How do you grip a surface where long, flexible, positively charged side chains stand among exposed hydrophobic ones? This site on large ribosomal subunit protein eL24 from Methanopyrus kandleri poses that problem, since covering its nonpolar groups also takes water away from its charges. Every structure and binding verdict here comes from computation, not measurement.

The target: MPDVRRCDFCGRIIEPGTGKMFVKNDGTILWFCSSKCERNMLKLGRDPKKVRWTEKHREFMAEQRGEL

The starting antibody Fv: VH: QVQLVESGGGVVRPGRSLRLSCAASGFTFSSYDMNWVRQAPGKGLEWVAYIYDSGDLKYYRDSVKGRFTISRDDSKNTLYLQMNSLRTEDTAVYYCARETYLEFGPIFRVFMIDVWGLGTTVTVSS VL: DIVMTQSPLSLSVTPGEPASISCRSSQSLVNGYGKNALDWYLQKPGHSPQLLIYLVSNRVSGVPDRFSGSGSGTEYTLKISRVEAEDVGVYYCMQHLDDQSTFGQGTKLEIK

Predicted complex (target, then binder):
């Protein structure tokens, strides 16, 4: 079965055959679902947990409220 | 040598349109994000628009949203700014500007506007 | 929208004297990696702008070491230790924390 990939910034599922790959200097791979997520992480340096429209933010806020 | 040359400026009446072009040379244009920055006569710099290197992500200052469209044609090494519904407050010198990056740790990239064109003048007057 | 406010807007300096330019932001410019997303540009008379300093304090290659930047959060400073005639022009700070970039109003540096 094909692997399910998630965006390393927003956490959404990346459909097979789509997305953008970034390889760090140590060989670790980041996947982005869009140019927007790539820009947010690589160029703007945003923390996904602090960006309201990401699934990672939703999960973080649920944790802070004790809902997880 | 890295060079950006703008063209397409002129004198127009309010409500009309102009299309600015920026010819790029001396670098791999398709690998760089691009910006338009303007400067009204006797005033400071004002960022106008941004386009990602892949062309699929664009941002605009609020005062030009819906009126201006940034675009690029990588096969012609050319950046464009389509300016519709021009207003007198759009009067300015318009600079084409290249954005580059330096690695700053394992993920984060420092971006900066490192190359500017000579500018093209747009005058919007009755 | 992040507002950038410079002071002074104009400055007249005797050659060899120091100069200091302040830039304030309407919100913190600290990004998710702990870096302050603030750059400095110079526009010399009759020329296009040029980058001087990126991320508060890093001089671009070829910029003299008499230029230095400092600051964090919402307050930033550009200093020139000994002003020279070639330093004349308008200095701008710019934030790049957000999707939309914004410049300060500019500070015009003149020689007395």
């Amino acid at each position: 079965m094909p692997d399910v990939r998630r965006c390393d910034f927003c956490g959404r599922i990346i459909e097979p055959g789509t997305g953008k790959m970034f390889v760090k200097n140590d060989g670790t791979i980041l996947w982005f679902c869009s140019s927007k997520c790539e820009r947010n992480m690589l160029k703007l340096g945003r923390d996904p947990k602090k960006v309201r429209w990401t699934e990672k933010h939703r999960e973080f806020m649920a944790e802070q409220r004790g809902e997880l | 040598q890295v060079q950006l040359v703008e063209s397409g400026g002129g004198v127009v009446r309010p409500g009309r349109s102009l299309r600015l072009s920026c010819a790029a040379s001396g670098f791999t244009f398709s690998s760089y994000d691009m910006n338009w920055v303007r400067q009204a006569p006797g005033k400071g710099l004002e960022w106008v628009a941004y386009i990602y290197d892949s062309g699929d992500l664009k941002y605009y200052r609020d005062s030009v949203k819906g009126r201006f469209t940034i675009s690029r044609d990588d096969s012609k090494n050319t950046l464009y700014l389509q300016m519709n519904s021009l207003r007198t407050e759009d009067t300015a010198v318009y600079y084409c500007a290249r954005e580059t990056y330096l690695e700053f740790g394992p993920i984060f990239r420092v971006f900066m506007i490192d190359v500017w064109g000579l500018g093209t003048t747009v005058t919007v007057s009755s | 929208d992040i507002v950038m406010t410079q002071s002074p807007l104009s400055l007249s300096v005797t050659p060899g004297e120091p100069a200091s330019i302040s830039c304030r932001s309407s919100q913190s410019l600290v990004n998710g990696y702990g870096k302050n997303a603030l750059d400095w540009y110079l526009q010399k008379p009759g020329h296009s702008p040029q980058l001087l300093i990126y991320l508060v304090s890093n001089r671009v290659s070829g910029v003299p070491d008499r230029f230095s930047g400092s600051g964090s959060g919402t307050e930033y400073t550009l200093k020139i230790s000994r002003v020279e005639a070639e330093d004349v022009g308008v200095y701008y700070c710019m934030q790049h924390l957000d999707d939309q970039s914004t410049f300060g109003q500019g500070t015009k540096l003149e020689i007395k």

Binder residues are marked HC (heavy chain) or LC (light chain), and unmarked residues are the target's. Numbering is sequential along each chain. Each variant is built on and compared with the incumbent, the best design so far.

HC Asp33 forms a salt bridge with Lys43. HC Tyr52 lies against Ser35, Glu38, Arg39 and Lys43, hydrogen bonding to Glu38. Do HC D33E and HC Y52E together strengthen or weaken binding?

Prediction: They weaken it. No reliable pose emerges. A carboxylate beside Glu38 may be repelled, but either substitution could be responsible.

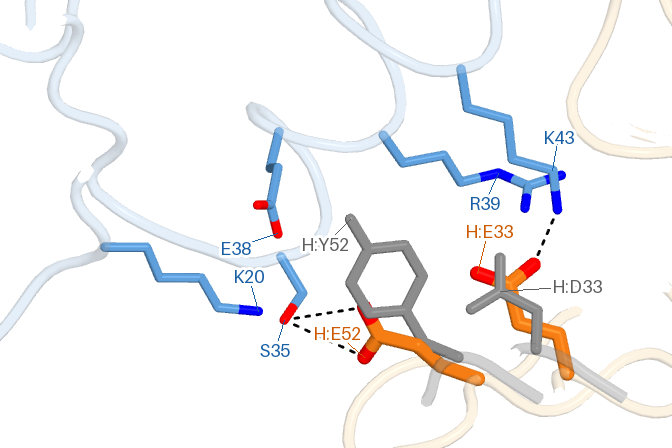
HC D33E and HC Y52E near Glu38, Arg39 and Lys43, with old side chains gray, new ones orange and target residues blue. Here and below, any dashes link polar atoms that lie close in one sampled model; the text counts only contacts that most of the models share.

LC His96 only grazes Leu44. Does LC H96N do anything to binding at all?

Prediction: Not really. Asparagine grazes Leu44 too, so there seems little to lose in this pose. The incumbent stays.

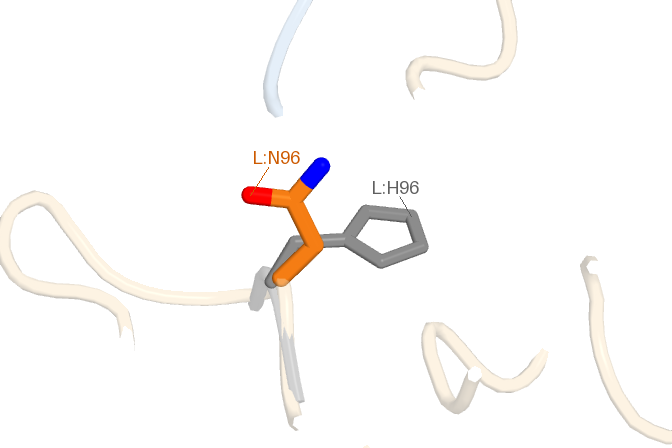
LC H96N, with no target residue near enough to draw.

LC Ala37 has no lasting contact with the target. Does LC A37L make the antibody bind better?

Prediction: Yes, binding goes up, and this variant becomes the incumbent. Leucine rests against Lys43, probably exploiting its hydrocarbon stem. The interface also shifts: HC Phe108 moves from Gly45 to Lys43, HC Ile107 reaches Leu42 and HC Asp53 pairs with Lys20, while HC Asp33 and HC Tyr52 leave Lys43.

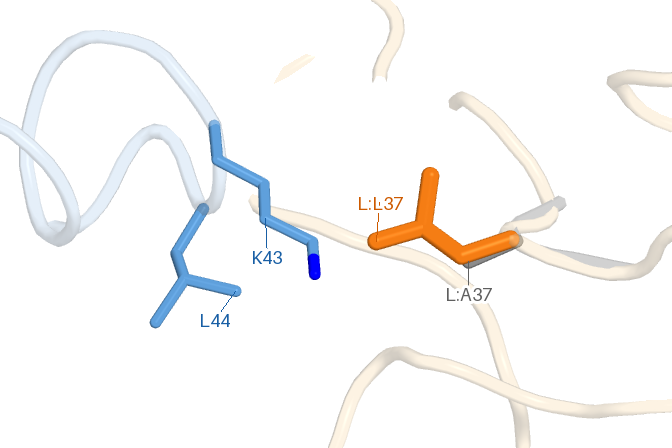
LC A37L with Lys43 and Leu44, the old binder overlaid on the new pose.

LC His96 now sits against Lys43 and hydrogen bonds to it. After LC H96W, how well does the antibody bind?

Prediction: Far less well, with no credible complex. The indole is probably too large for the space beside the lysine.

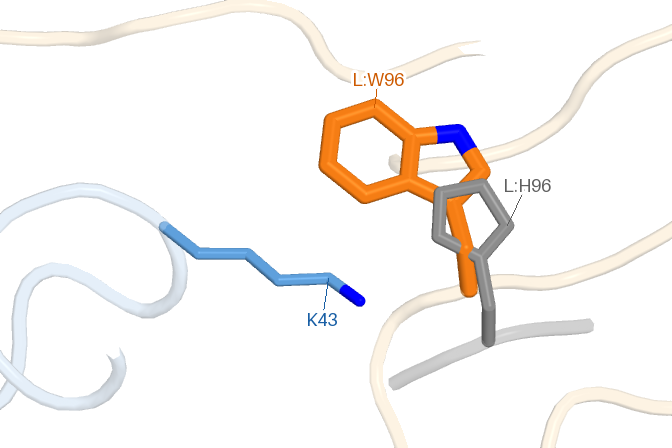
LC H96W with Lys43.

HC Tyr52 still touches Ser35 and Glu38, hydrogen bonding to the latter. Would HC Y52Q bind any differently from the incumbent?

Prediction: Yes, much more weakly, and the pose becomes uncertain. Glutamine can hydrogen bond, but may bring a flexible polar group into the interface without replacing the ring's packing.

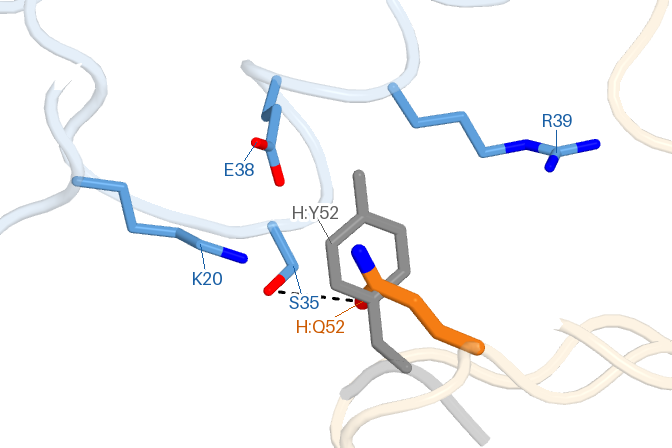
HC Y52Q with Lys20, Ser35, Glu38 and Arg39.

HC Pro106 brushes Phe22, Lys24 and Asn25. Is HC P106N expected to strengthen or weaken binding?

Prediction: To weaken it. Asparagine meets Lys24 and hydrogen bonds to Asp26 and the Asn25 backbone, but among other shifts, HC Ile107 leaves Leu42 and HC Phe108 leaves Lys43. Proline's rigidity may hold these neighbors in place.

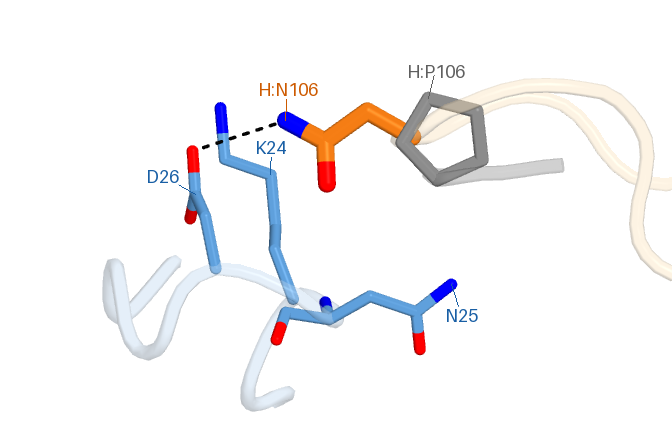
HC P106N with Lys24, Asn25 and Asp26.

HC Asp56 hydrogen bonds to the side chain and backbone of Ser35, and HC Leu57 covers Ser35 and Lys36. Does HC D56N with HC L57W affect binding?

Prediction: Yes, the pair weakens it. Tryptophan spans Ser34 to Lys36 and hydrogen bonds to Ser35, but asparagine loses hold of the target. Losing the aspartate's bonds may outweigh the gain, though neither substitution is tested alone.

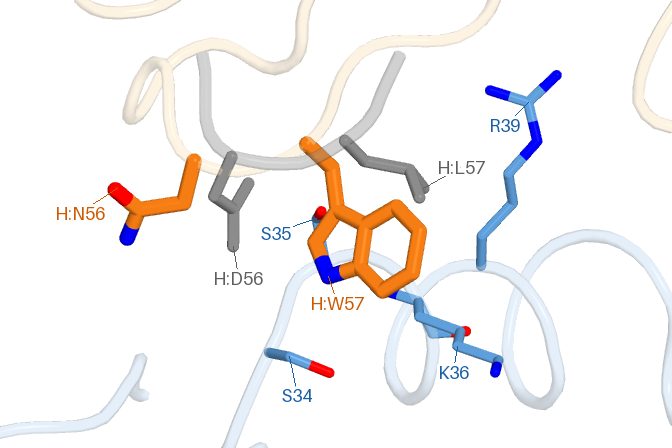
HC D56N and HC L57W with Ser34, Ser35, Lys36 and Arg39.

HC Gly105 just reaches Asn25. Does HC G105H improve binding?

Prediction: No, it binds worse. Histidine finds no steady partner, and HC Ile107 slips off Leu42. The loop may need a backbone shape that glycine adopts more easily.

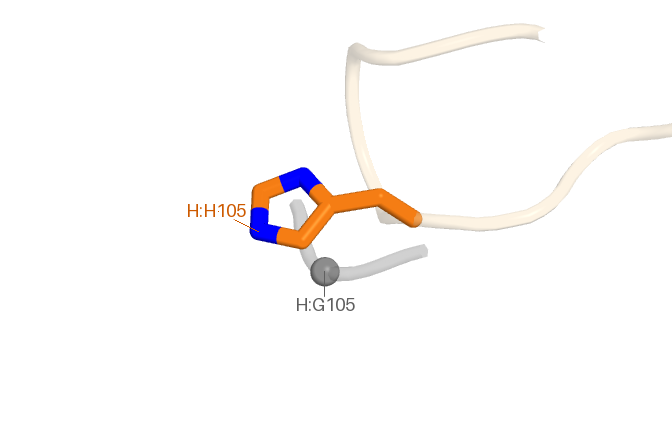
HC G105H, with no target residue in drawing range.

LC Tyr33 lies on Gly45 and hydrogen bonds to the Met41 backbone. How well does the antibody bind after LC Y33F?

Prediction: About as well as before, so tyrosine stays. Phenylalanine keeps the Gly45 contact, suggesting that the hydroxyl is dispensable.

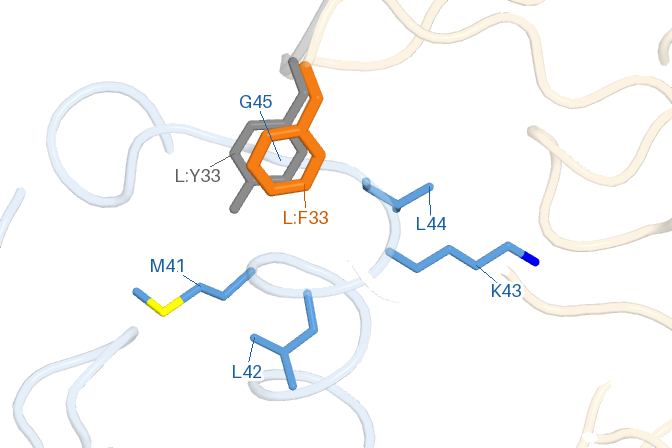
LC Y33F with the stretch from Met41 to Gly45.

HC Arg109 leans on Phe22 and Leu42, and its backbone hydrogen bonds to that of Leu42. Would HC R109W bind any differently?

Prediction: Yes, far more weakly, with no dependable pose. A broad, rigid ring may force the backbones apart.

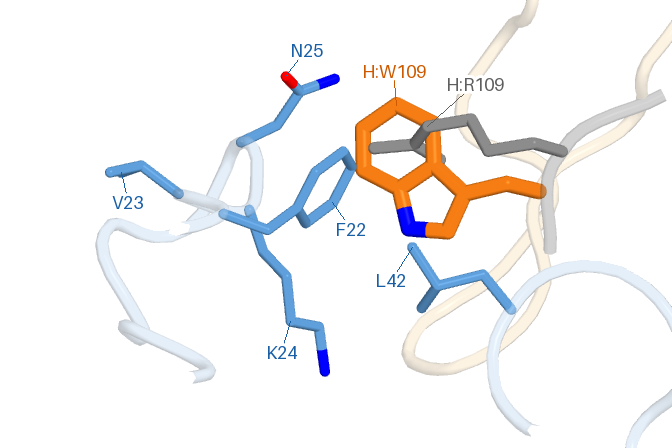
HC R109W with Phe22, Lys24 and Leu42.

HC Phe108 presses against Lys43. Does HC F108V strengthen or weaken binding?

Prediction: It weakens it greatly, and no clear placement remains. Short, branched valine probably cannot cover the lysine as the ring does.

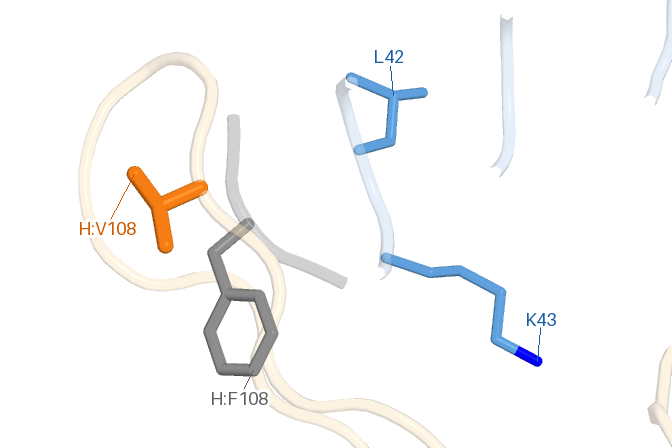
HC F108V with Leu42 and Lys43.

Next door, HC Ile107 nestles against Leu42. Does HC I107F make any difference?

Prediction: Yes, it weakens binding severely, leaving no convincing complex. Both side chains are hydrophobic, so shape is the likely issue.

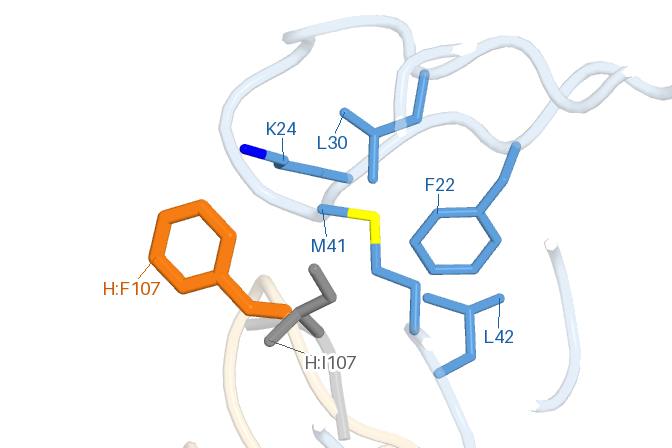
HC I107F with Phe22, Leu30, Met41 and Leu42.

HC Tyr52 contacts Ser35 and Glu38, while HC Glu103 only skims Asn25. Do HC Y52A and HC E103L together make the antibody bind better?

Prediction: Yes, and both carry forward. Alanine scarcely reaches Ser35, leucine settles on Phe22, and HC Ile107 gains Leu30. Added hydrophobic packing plausibly helps, and alanine may avoid the cost of burying glutamine or glutamate, but the contributions cannot be separated.

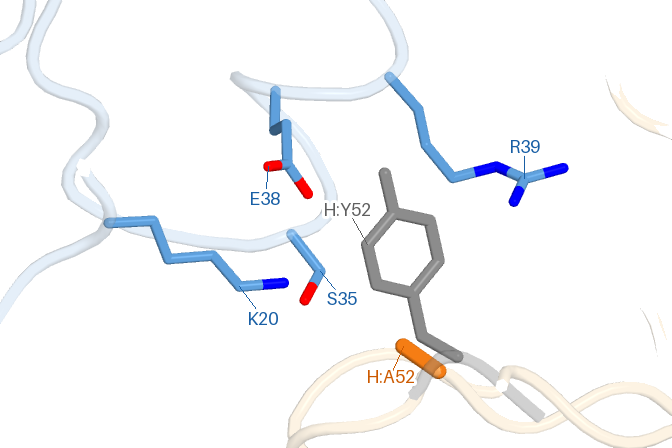
HC Y52A with Lys20, Ser35, Glu38 and Arg39.

HC Arg109 now adds a salt bridge with Glu38 to its Phe22 and Leu42 contacts, and HC Phe111 flanks Lys43. After HC R109P and HC F111Y, how good is binding?

Prediction: About the same, so the incumbent stands. Tyrosine still flanks Lys43. Proline fits against Phe22 and Leu42, but loses the salt bridge and the backbone hydrogen bond. Opposing effects could be cancelling.

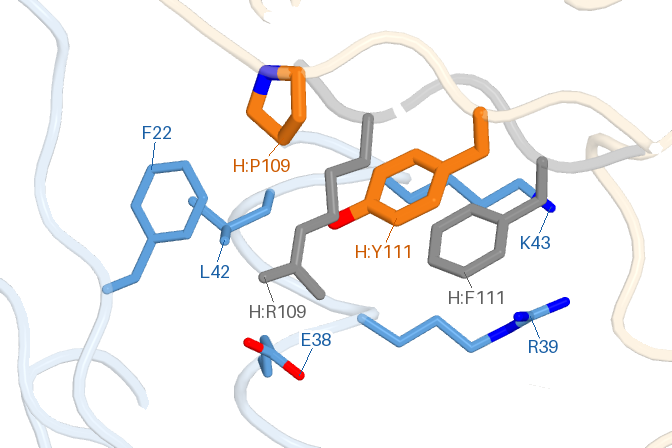
HC R109P and HC F111Y with Phe22, Glu38, Arg39, Leu42 and Lys43.

Return to HC Phe111 beside Lys43. Would HC F111Y alone bind any differently from the incumbent?

Prediction: Yes, more strongly, and it is kept. Tyrosine touches Arg39 as well as Lys43, its polar tip perhaps suiting the charged surroundings. This implies that the proline offsets its benefit in the paired variant.

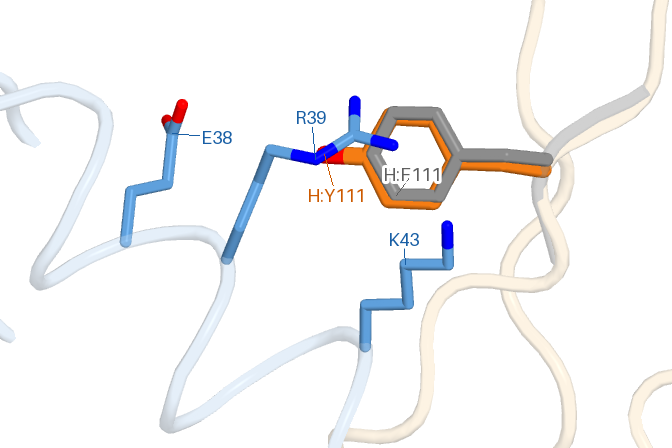
HC F111Y with Glu38, Arg39 and Lys43.

HC Glu99 forms a salt bridge with Arg39, and LC His96 hydrogen bonds to Lys43. Do HC E99Y and LC H96E together strengthen or weaken binding?

Prediction: Neither, and the incumbent remains. The tyrosine gives up Arg39 and only brushes Lys43. The new glutamate pairs with Lys43, LC Asp99 takes over Arg39, and LC Leu37 loses its contact. The gains and losses appear to balance.

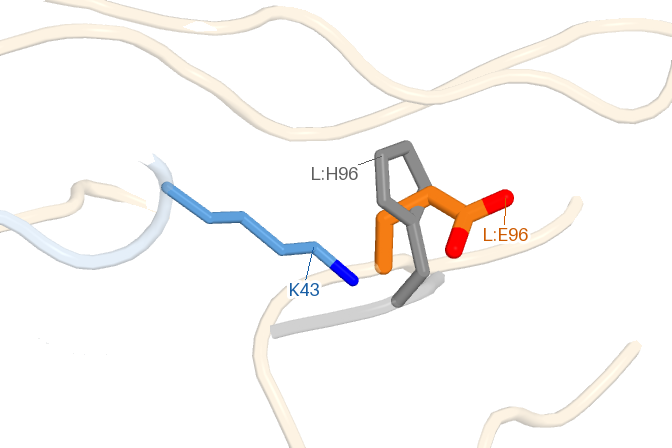
LC H96E with Lys43.

LC Asn31 hydrogen bonds to the Lys43 backbone and rests on Leu44. Does LC N31W do anything to binding?

Prediction: Yes, it weakens it sharply, and no trustworthy pose results. Tryptophan likely sacrifices the hydrogen bond and crowds the end of the target's helix.

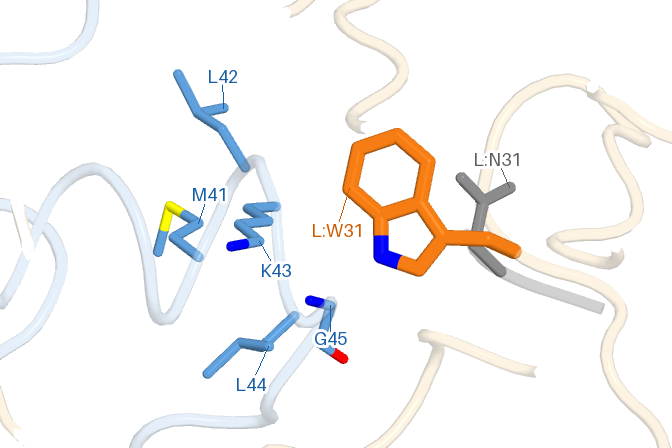
LC N31W with Lys43, Leu44 and Gly45, the old binder overlaid on the new pose.

The best design overall carries LC A37L, HC Y52A, HC E103L and HC F111Y. It is predicted to bind far better than the start, with a confidently modelled interface.

Its sequence: VH: QVQLVESGGGVVRPGRSLRLSCAASGFTFSSYDMNWVRQAPGKGLEWVAYIADSGDLKYYRDSVKGRFTISRDDSKNTLYLQMNSLRTEDTAVYYCARETYLLFGPIFRVYMIDVWGLGTTVTVSS VL: DIVMTQSPLSLSVTPGEPASISCRSSQSLVNGYGKNLLDWYLQKPGHSPQLLIYLVSNRVSGVPDRFSGSGSGTEYTLKISRVEAEDVGVYYCMQHLDDQSTFGQGTKLEIK

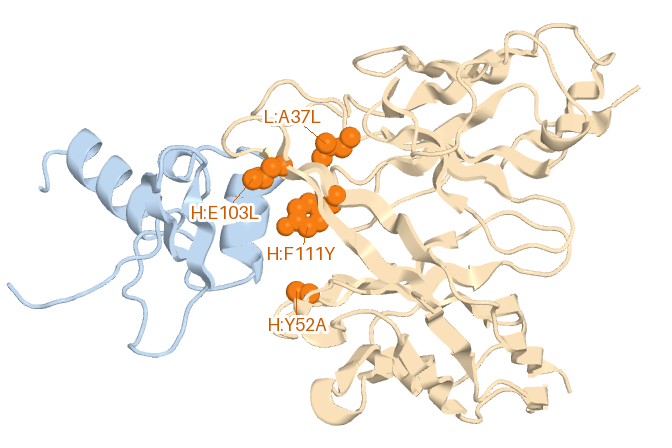
The final complex, with the target pale blue, the binder pale orange and the substituted side chains as orange spheres.

So what does this target want? The predictions favor surrounding Lys43 with hydrophobic and aromatic side chains, namely LC Leu37, HC Phe108 and HC Tyr111, while LC His96 and LC Asn31 supply hydrogen bonds. On the nonpolar patch they favor aliphatic residues, with HC Leu103 on Phe22 and HC Ile107 on Leu30, Met41 and Leu42. Polar partners complete the modelled interface: HC Arg109 for Glu38 and the Leu42 backbone, HC Asp33 and HC Glu99 for Arg39, HC Asp53 for Lys20, and HC Asp56 for Ser35.

The predictions argue against tryptophan at LC 31, LC 96 or HC 109, phenylalanine at HC 107, valine at HC 108 and glutamine at HC 52. They also favor leaving HC Gly105 and HC Pro106 alone, probably because a residue that hardly touches the target can still position those that do.